# Nanobody substitutions against a GAF domain-containing protein

The target is a GAF domain-containing protein from Eisenbacteria bacterium.

Target sequence: MASVAAVLYDRMDDVSFCGFYRVTEPDELVIGPYQGPVGCLRIAFGRGVCGAAAKETRSVLVPDVHAFPGHIACDASSRSELVVPVISGDGTLLAVLDLDSRSPARFDEHDQTELEALLRQVFS

Starting nanobody, numbered sequentially along the chain: QVQLVESGGGLVQTGGSLRLSCAASGRTSSIYYMGWFRQAPGKEREFVSSIFLPNDITFYANSVKGRFTISRDNAKNTVYLQMNSLKAEDTAVYYCAALESPYFSPFRAEDYDYWGQGTQVTVSS

Predicted complex (target, then binder):
């Protein structure tokens, strides 16, 4: 996890946060290894972008957080977000990978597809 | 309930252009994305383009970037796909789709809630 976060953060332009939130308790994500500013430490399933991805066990893309008046952000400077679930070979949710950018619409289909493939290869 | 009606398909020569329209009706106030998917014979339905309705952010499949443009008419709940420089591999049934959740990714057909009946686009050499 730590090496993956560091490599992605170094290789991907215009990414302000790249980190893992681990499933260590039922229905709760806890901050794991990350790059960027300090964010949320604990996230309930179903709360925010990371919590939605965990609850539904699928990738979530938010092209502009300012277009969602009810959106709760851990980092007020974040404008767009991509969250990708980390699933083990037996189908267990281990974590979510969270990428934030200060630019709107930073993440696209290619980013999501490549990250899904990478995480499947590394963690299954 | 949301109904989607596509129009504008047809037969066109390689290098030509077509413009597809998708009119949405019903309970449209909860829609976050409208988009286009296509399905060629013997293949799975694939993402083409989508527009994020709150502020018109657009997404494109790599295979269509620079050739296709998605847009909308805010007053009419209508989304357009302008298709230029058409190639034989663009031949497919094109489907309009709508997605109600702000959190689902716009790139996966299985996440979309409403679908039109489809319109055939055929590109001949």
């Amino acid at each position: 996890m730590a090496s993956v976060a560091a490599v992605l953060y170094d290789r991907m332009d215009d990414v302000s946060f790249c980190g893992f939130y681990r499933v260590t308790e039922p229905d709760e994500l806890v901050i794991g290894p990350y790059q960027g500013p300090v964010g949320c430490l604990r996230i309930a399933f179903g709360r925010g972008v990371c919590g939605a991805a965990a609850k539904e066990t699928r990738s979530v893309l938010v092209p502009d957080v300012h277009a969602f008046p009810g959106h709760i952000a851990c980092d007020a400077s974040s404008r767009s977000e991509l969250v990708v679930p980390v699933i083990s070979g037996d189908g267990t949710l281990l974590a979510v990978l969270d990428l934030d950018s200060r630019s709107p619409a930073r993440f696209d289909e290619h980013d999501q597809t490549e990250l899904e493939a990478l995480l499947r290869q590394v963690f299954s | 309930q949301v109904q989607l009606v596509e129009s504008g398909g047809g037969l066109v020569q390689t290098g030509g252009s077509l413009r597809l329209s998708c009119a949405a009706s019903g309970r449209t106030s909860s829609i976050y994305y409208m988009g286009w998917f296509r399905q060629a014979p013997g293949k799975e339905r694939e993402f083409v383009s989508s527009i994020f309705l709150p502020n018109d952010i657009t997404f494109y499949a790599n295979s269509v970037k620079g050739r296709f443009t998605i847009s909308r008419d805010n007053a009419k709940n209508t989304v357009y796909l302008q298709m230029n420089s058409l190639k034989a591999e663009d031949t497919a049934v094109y489907y309009c789709a709508a997605l109600e959740s702000p959190y689902f990714s716009p790139f996966r057909a299985e996440d979309y809630d409403y679908w039109g009946q489809g319109t055939q686009v055929t590109v001949s050499s």

Nothing here was measured: all structures and effects on binding are computed predictions.

## Step 1: Tyr33Ile/Phe59Leu

The binder's Tyr33 (CDR1) and Phe59 (CDR2) both rest on target Pro63, and Phe59 also meets target Leu61. What does Tyr33Ile/Phe59Leu do?

It is expected to hurt, so the starting design remains the reference, the best design so far. The variant has no reliable bound pose. Aliphatic side chains may cover this patch less well than rings do.

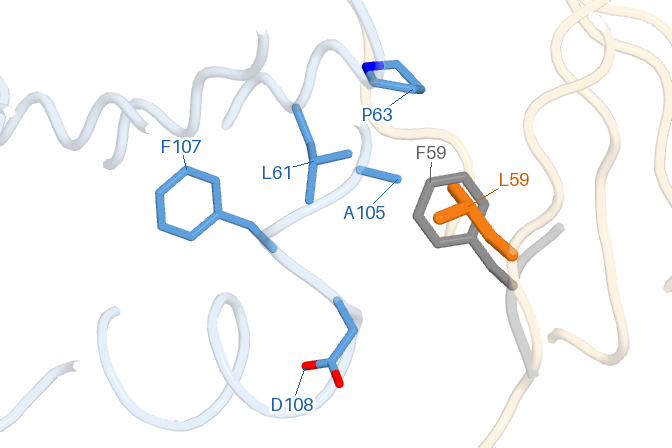
Phe59Leu near target Leu61 and Pro63, with the old side chain gray, the new one orange and target residues blue. These views use one predicted model apiece and draw its polar contacts as dashes; only those that persist from model to model count as bonds in the text.

## Step 2: Tyr103Met

In CDR3, Tyr103 lies against target Ala52. How does Tyr103Met fare?

This substitution is expected to help and enters the reference. Methionine keeps the contact and adds target Val49 and Val60, while framework Asn62 gains a hydrogen bond to target His110. A flexible, nonpolar chain probably fits this hydrophobic patch better than a rigid ring.

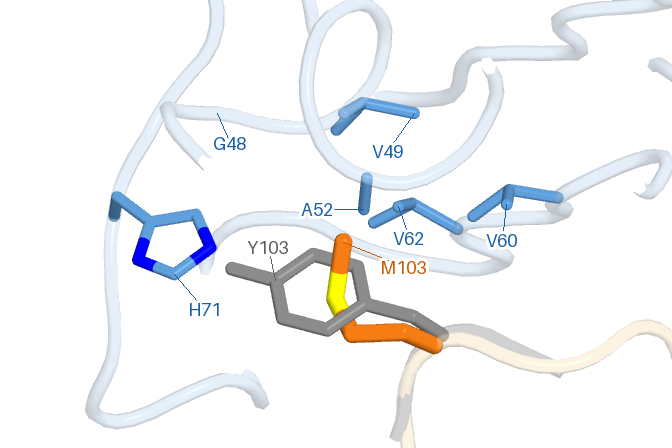
Tyr103Met among target Val49, Ala52 and Val60.

## Step 3: Phe52Trp

Phe52 in CDR2 touches target Pro63, Ala67 and Phe68. What follows from Phe52Trp?

The change is expected to hurt and is dropped. No dependable placement emerges, perhaps because the larger indole crowds a site that suits phenylalanine.

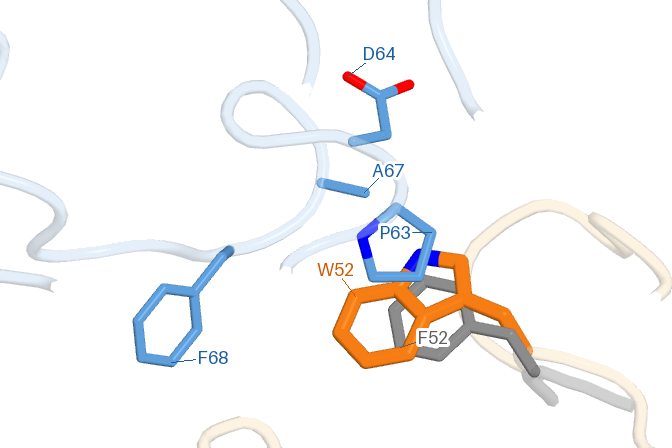
Phe52Trp beside target Pro63, Ala67 and Phe68.

## Step 4: Phe104Gln/Pro106Val

Within CDR3, Phe104 leans on target Glu56 and Arg58, and Pro106 on target Leu61. What is the effect of Phe104Gln/Pro106Val?

The pair is expected to hurt, and the reference stands. The new contacts are uncertain. Losing either nonpolar surface at 104 or proline's restraint on the loop could be responsible.

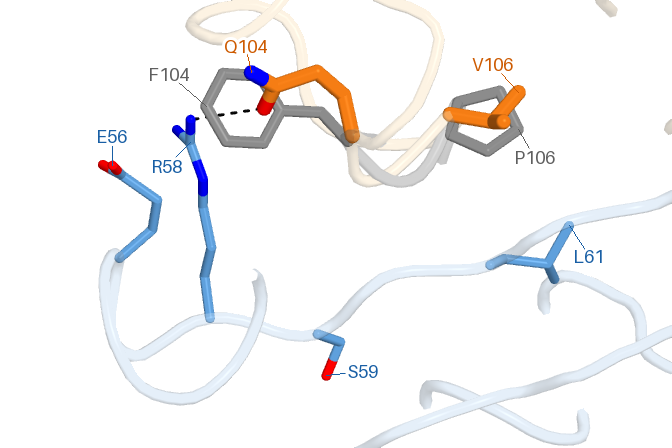
Phe104Gln/Pro106Val with target Glu56, Arg58 and Leu61.

## Step 5: Phe59Leu

The reference's Phe59 contacts target Leu61, Pro63 and Asp108. What happens with Phe59Leu alone?

It is expected to hurt and is not kept. Leucine only grazes target Leu61, Pro63 and Phe107. Small contacts form elsewhere, but binder Phe52 loses target Phe68, and binder Met103 loses target Val49 and Val60. The ring at 59 may help seat the wider interface.

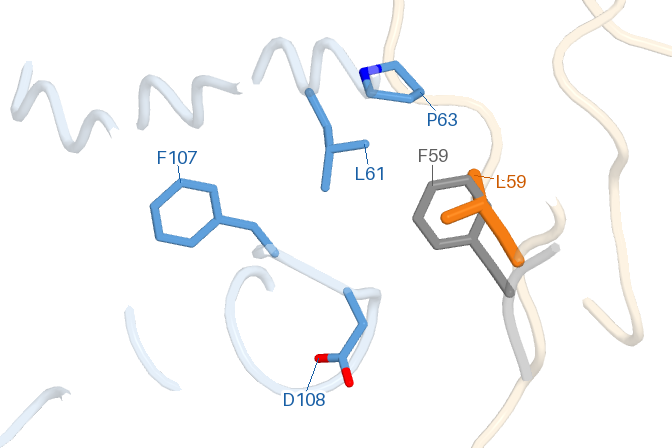
Phe59Leu with target Leu61, Pro63, Phe107 and Asp108.

## Step 6: Tyr32Trp/Phe104Leu

Tyr32 in CDR1 just brushes target Pro69, while binder Phe104 lies on target Glu56 and Arg58. How does Tyr32Trp/Phe104Leu compare?

Expected to help, this pair is carried forward. Trp32 meets target Phe68, and Leu104 retains both of the old contacts. Binder Met103 reaches target Ile72, and backbone hydrogen bonds now join it to target Leu61 and binder Ser105 to target Ser59. The gain may come from added packing or a better seated CDR3, and neither substitution can be credited alone.

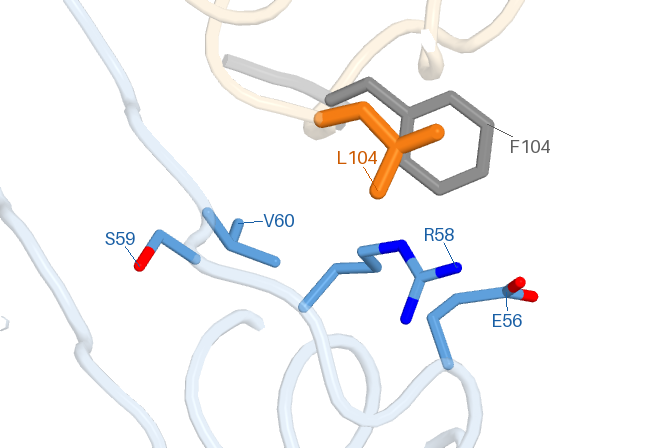
Phe104Leu beside target Glu56 and Arg58.

## Step 7: Phe107Gln

The binder's Phe107, in CDR3, sits against target Leu61, Asp108, Glu109 and Gln112. What does Phe107Gln bring?

It is expected to hurt badly, leaving the reference unchanged. The variant cannot be placed with confidence. The ring probably supplies a broad nonpolar face that glutamine cannot replace, even among polar neighbours.

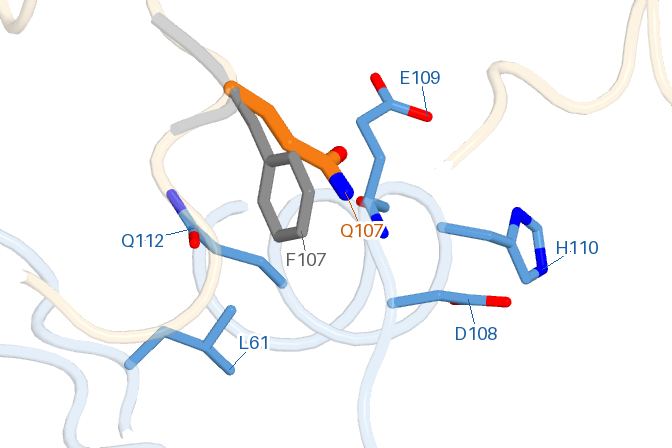
Phe107Gln overlaid on the reference pose, near target Leu61, Asp108, Glu109 and Gln112.

## Step 8: Asn55Leu

Asn55 in CDR2 forms a hydrogen bond with target Asp64. Where does Asn55Leu lead?

Little change in binding is expected, and the reference keeps asparagine. Leucine rests on target Asp64 and Ala67, while contacts with target Ala105 and Ile72 disappear elsewhere. The new packing may roughly offset those losses and the missing hydrogen bond.

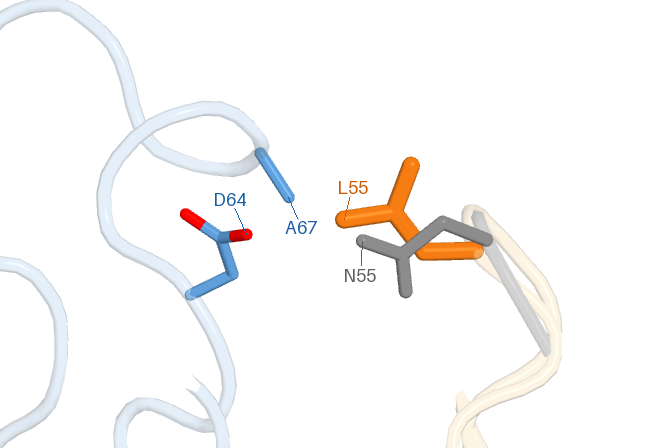
Asn55Leu next to target Asp64 and Ala67.

## Step 9: Tyr33Asn/Asn55Leu

Binder Tyr33 touches target Pro63, and binder Asn55 bonds to target Asp64. What comes of Tyr33Asn/Asn55Leu?

Together they are expected to hurt greatly and are set aside. No trustworthy pose results. Asn55Leu alone is about neutral, which points to Tyr33Asn in this setting or to the combination: giving up both original contacts at once may be too costly.

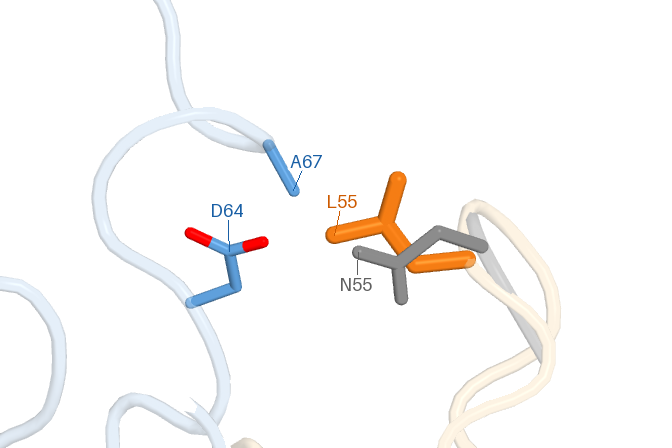
Asn55Leu overlaid on the reference pose, near target Asp64 and Ala67.

## Step 10: Ser105Thr/Arg108Lys

In CDR3, Ser105 hydrogen-bonds to target Gln112 and the backbone of target Ser59. Binder Arg108 forms salt bridges with target Glu109 and Glu116 and a hydrogen bond with target Thr113. How does Ser105Thr/Arg108Lys do?

The pair is expected to hurt, so the reference holds. Thr105 keeps the Gln112 bond and adds packing but loses the backbone bond, and Lys108 retains only the Glu116 bridge. Threonine's branch may disturb the backbone pairing, or lysine may be unable to span arginine's several partners.

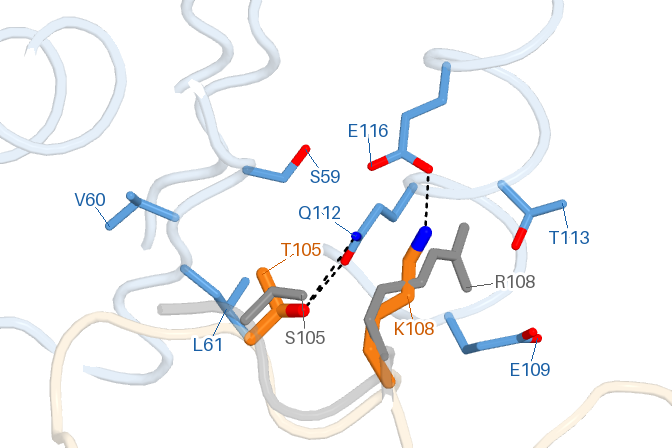
Ser105Thr/Arg108Lys with target Ser59, Glu109, Gln112, Thr113 and Glu116.

## Step 11: Tyr33Asn/Asp111Tyr

Binder Tyr33 rests on target Pro63, and Asp111 in CDR3 makes a salt bridge with target Arg58. What results from Tyr33Asn/Asp111Tyr?

This pair is expected to help greatly and gives a new reference. Tyr111 lies along target Arg58 and Ser59 and hydrogen-bonds to the latter's backbone, whereas Asn33 has no consistent target contact. Binder Ser105 also gains packing against target Ser59. The contacts suggest that tyrosine more than repays the lost salt bridge, though neither substitution is tried alone.

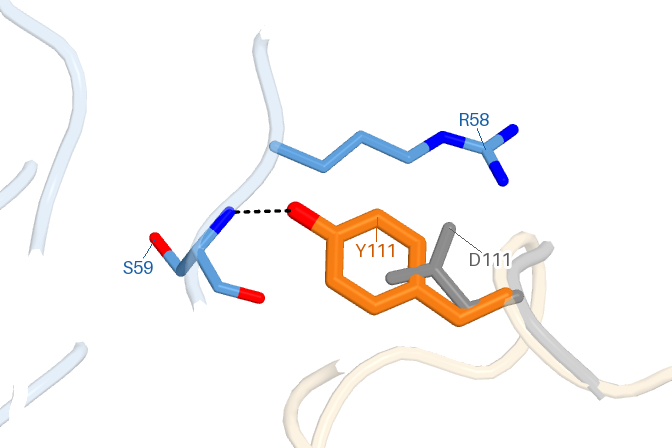
Asp111Tyr beside target Arg58 and Ser59.

## Step 12: Phe107Asn/Tyr111Glu

Binder Phe107 meets target Leu61, Asp108, Glu109 and Gln112, and binder Tyr111 covers target Arg58 and Ser59. What does Phe107Asn/Tyr111Glu do?

It is expected to hurt severely and is discarded. The bound arrangement is unresolved. Glutamate could in principle pair with target Arg58, but that apparently cannot make up for removing two aromatic faces.

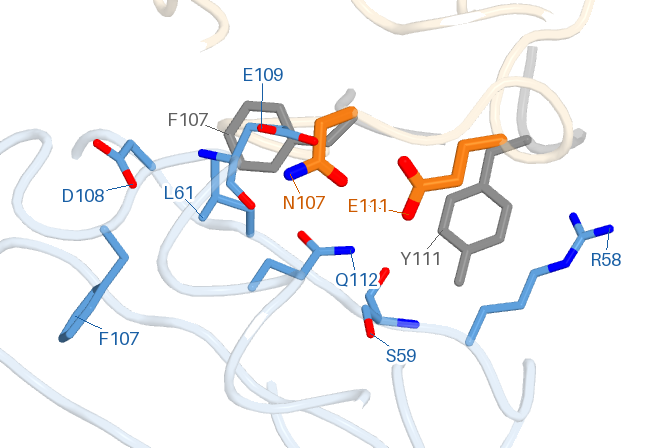
Phe107Asn/Tyr111Glu overlaid on the reference pose, near target Arg58, Ser59, Leu61 and Gln112.

## Step 13: Ser105Gly/Pro106Ala

Binder Ser105 bonds to target Ser59 and Gln112, and its neighbour Pro106 touches target Leu61. How does Ser105Gly/Pro106Ala turn out?

The reference stays, as this pair is expected to hurt considerably. With no firm pose, the reason is conjecture: the substitutions remove a hydroxyl and a ring, and probably loosen the loop that pairs with the target's strand.

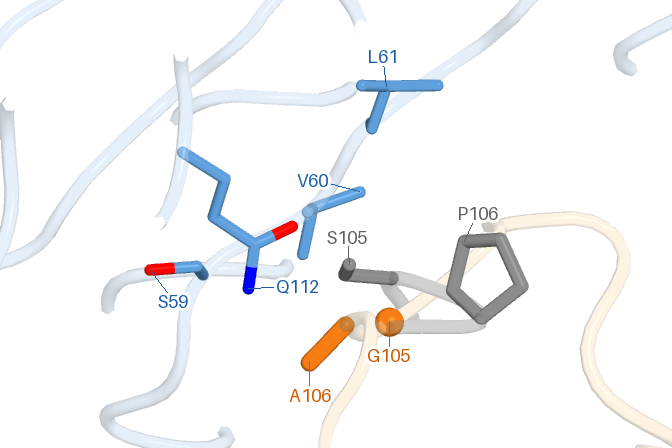
Ser105Gly/Pro106Ala with target Ser59, Leu61 and Gln112.

## Step 14: Arg108Tyr/Tyr111Asp

Binder Arg108 engages target Thr113 and Glu116, while binder Tyr111 contacts target Arg58 and Ser59. What follows from Arg108Tyr/Tyr111Asp?

It is expected to hurt badly and is not adopted. Tyr108 touches both former partners and hydrogen-bonds to target Glu116, but has no charge for a salt bridge. Asp111 regains the bridge to target Arg58 while giving up tyrosine's packing and backbone bond. Either trade could explain the decline.

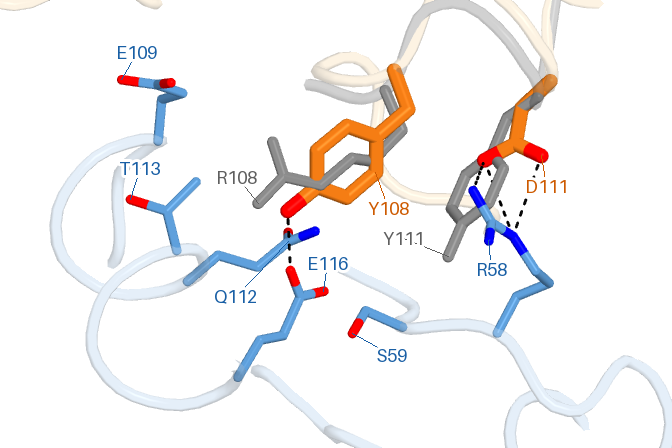
Arg108Tyr/Tyr111Asp with target Arg58, Ser59, Thr113 and Glu116.

## Step 15: Arg108Gly/Tyr111Pro

With binder Arg108 still on target Thr113 and Glu116, and binder Tyr111 on target Arg58 and Ser59, what is the effect of Arg108Gly/Tyr111Pro?

These substitutions are expected to hurt greatly, and neither is kept. No convincing complex is predicted. The new residues cannot make the old side-chain bonds, and both may alter the shape of CDR3.

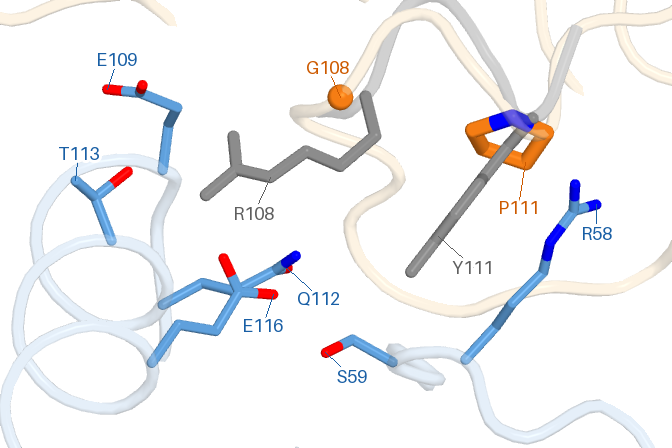
Arg108Gly/Tyr111Pro overlaid on the reference pose, near target Arg58, Ser59, Thr113 and Glu116.

## Step 16: Asn55Tyr/Ser105Ala

Binder Asn55 hydrogen-bonds to target Asp64, and binder Ser105 to target Ser59 and Gln112. How does Asn55Tyr/Ser105Ala fare?

The pair is expected to hurt sharply, so the reference is retained. Its contacts cannot be read reliably. Alanine lacks serine's hydroxyl and tyrosine may be too bulky at 55, but their effects cannot be separated.

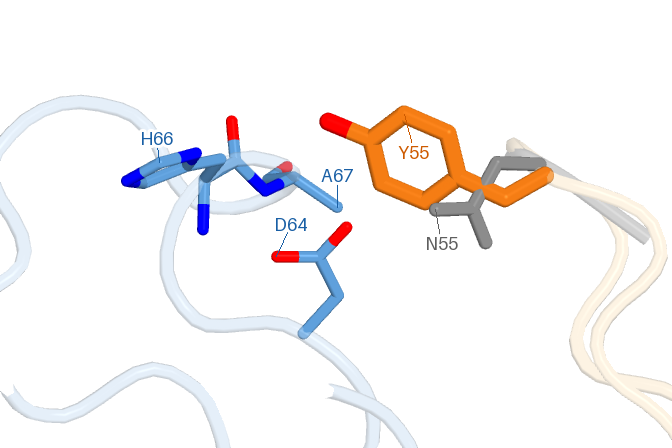
Asn55Tyr near target Asp64, His66 and Ala67.

## The resulting design

The best design comes from step 11 and carries Tyr32Trp/Tyr33Asn/Tyr103Met/Phe104Leu/Asp111Tyr. It is predicted to be a far better binder than the starting nanobody.

Its sequence: QVQLVESGGGLVQTGGSLRLSCAASGRTSSIWNMGWFRQAPGKEREFVSSIFLPNDITFYANSVKGRFTISRDNAKNTVYLQMNSLKAEDTAVYYCAALESPMLSPFRAEYYDYWGQGTQVTVSS

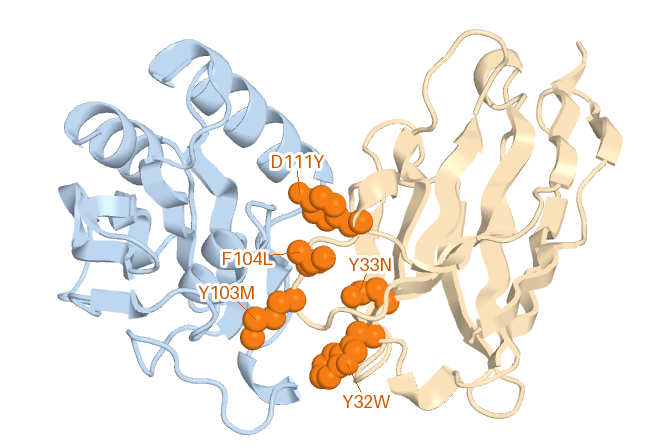
The whole final complex, with the target pale blue, the binder pale orange and side chains that differ from the start as orange spheres.

## What this target wants from a binder

The predictions favor a CDR3 whose backbone pairs with target Ser59 and Leu61, surrounded by nonpolar packing. Flexible Met103 suits target Val49 and Val60, and the binder's aromatic Phe107 suits the surface around target Leu61 and Gln112. In CDR2, phenylalanine is preferred at 52 and 59, both beside target Pro63.

Evidence from paired substitutions is less direct. It favors Ser105 and Pro106 in the loop, Arg108 facing target Glu116, and Tyr111 over target Arg58 and Ser59, the last adopted together with Asn33. Binder Trp32 and Leu104 are likewise favored as a pair.

The predictions argue against enlarging binder position 52, shrinking 59 to leucine, making 107 polar, or putting glycine, alanine or a new proline at the CDR3 contacts tried. Leucine at 55 is tolerated alone but disfavored alongside Asn33.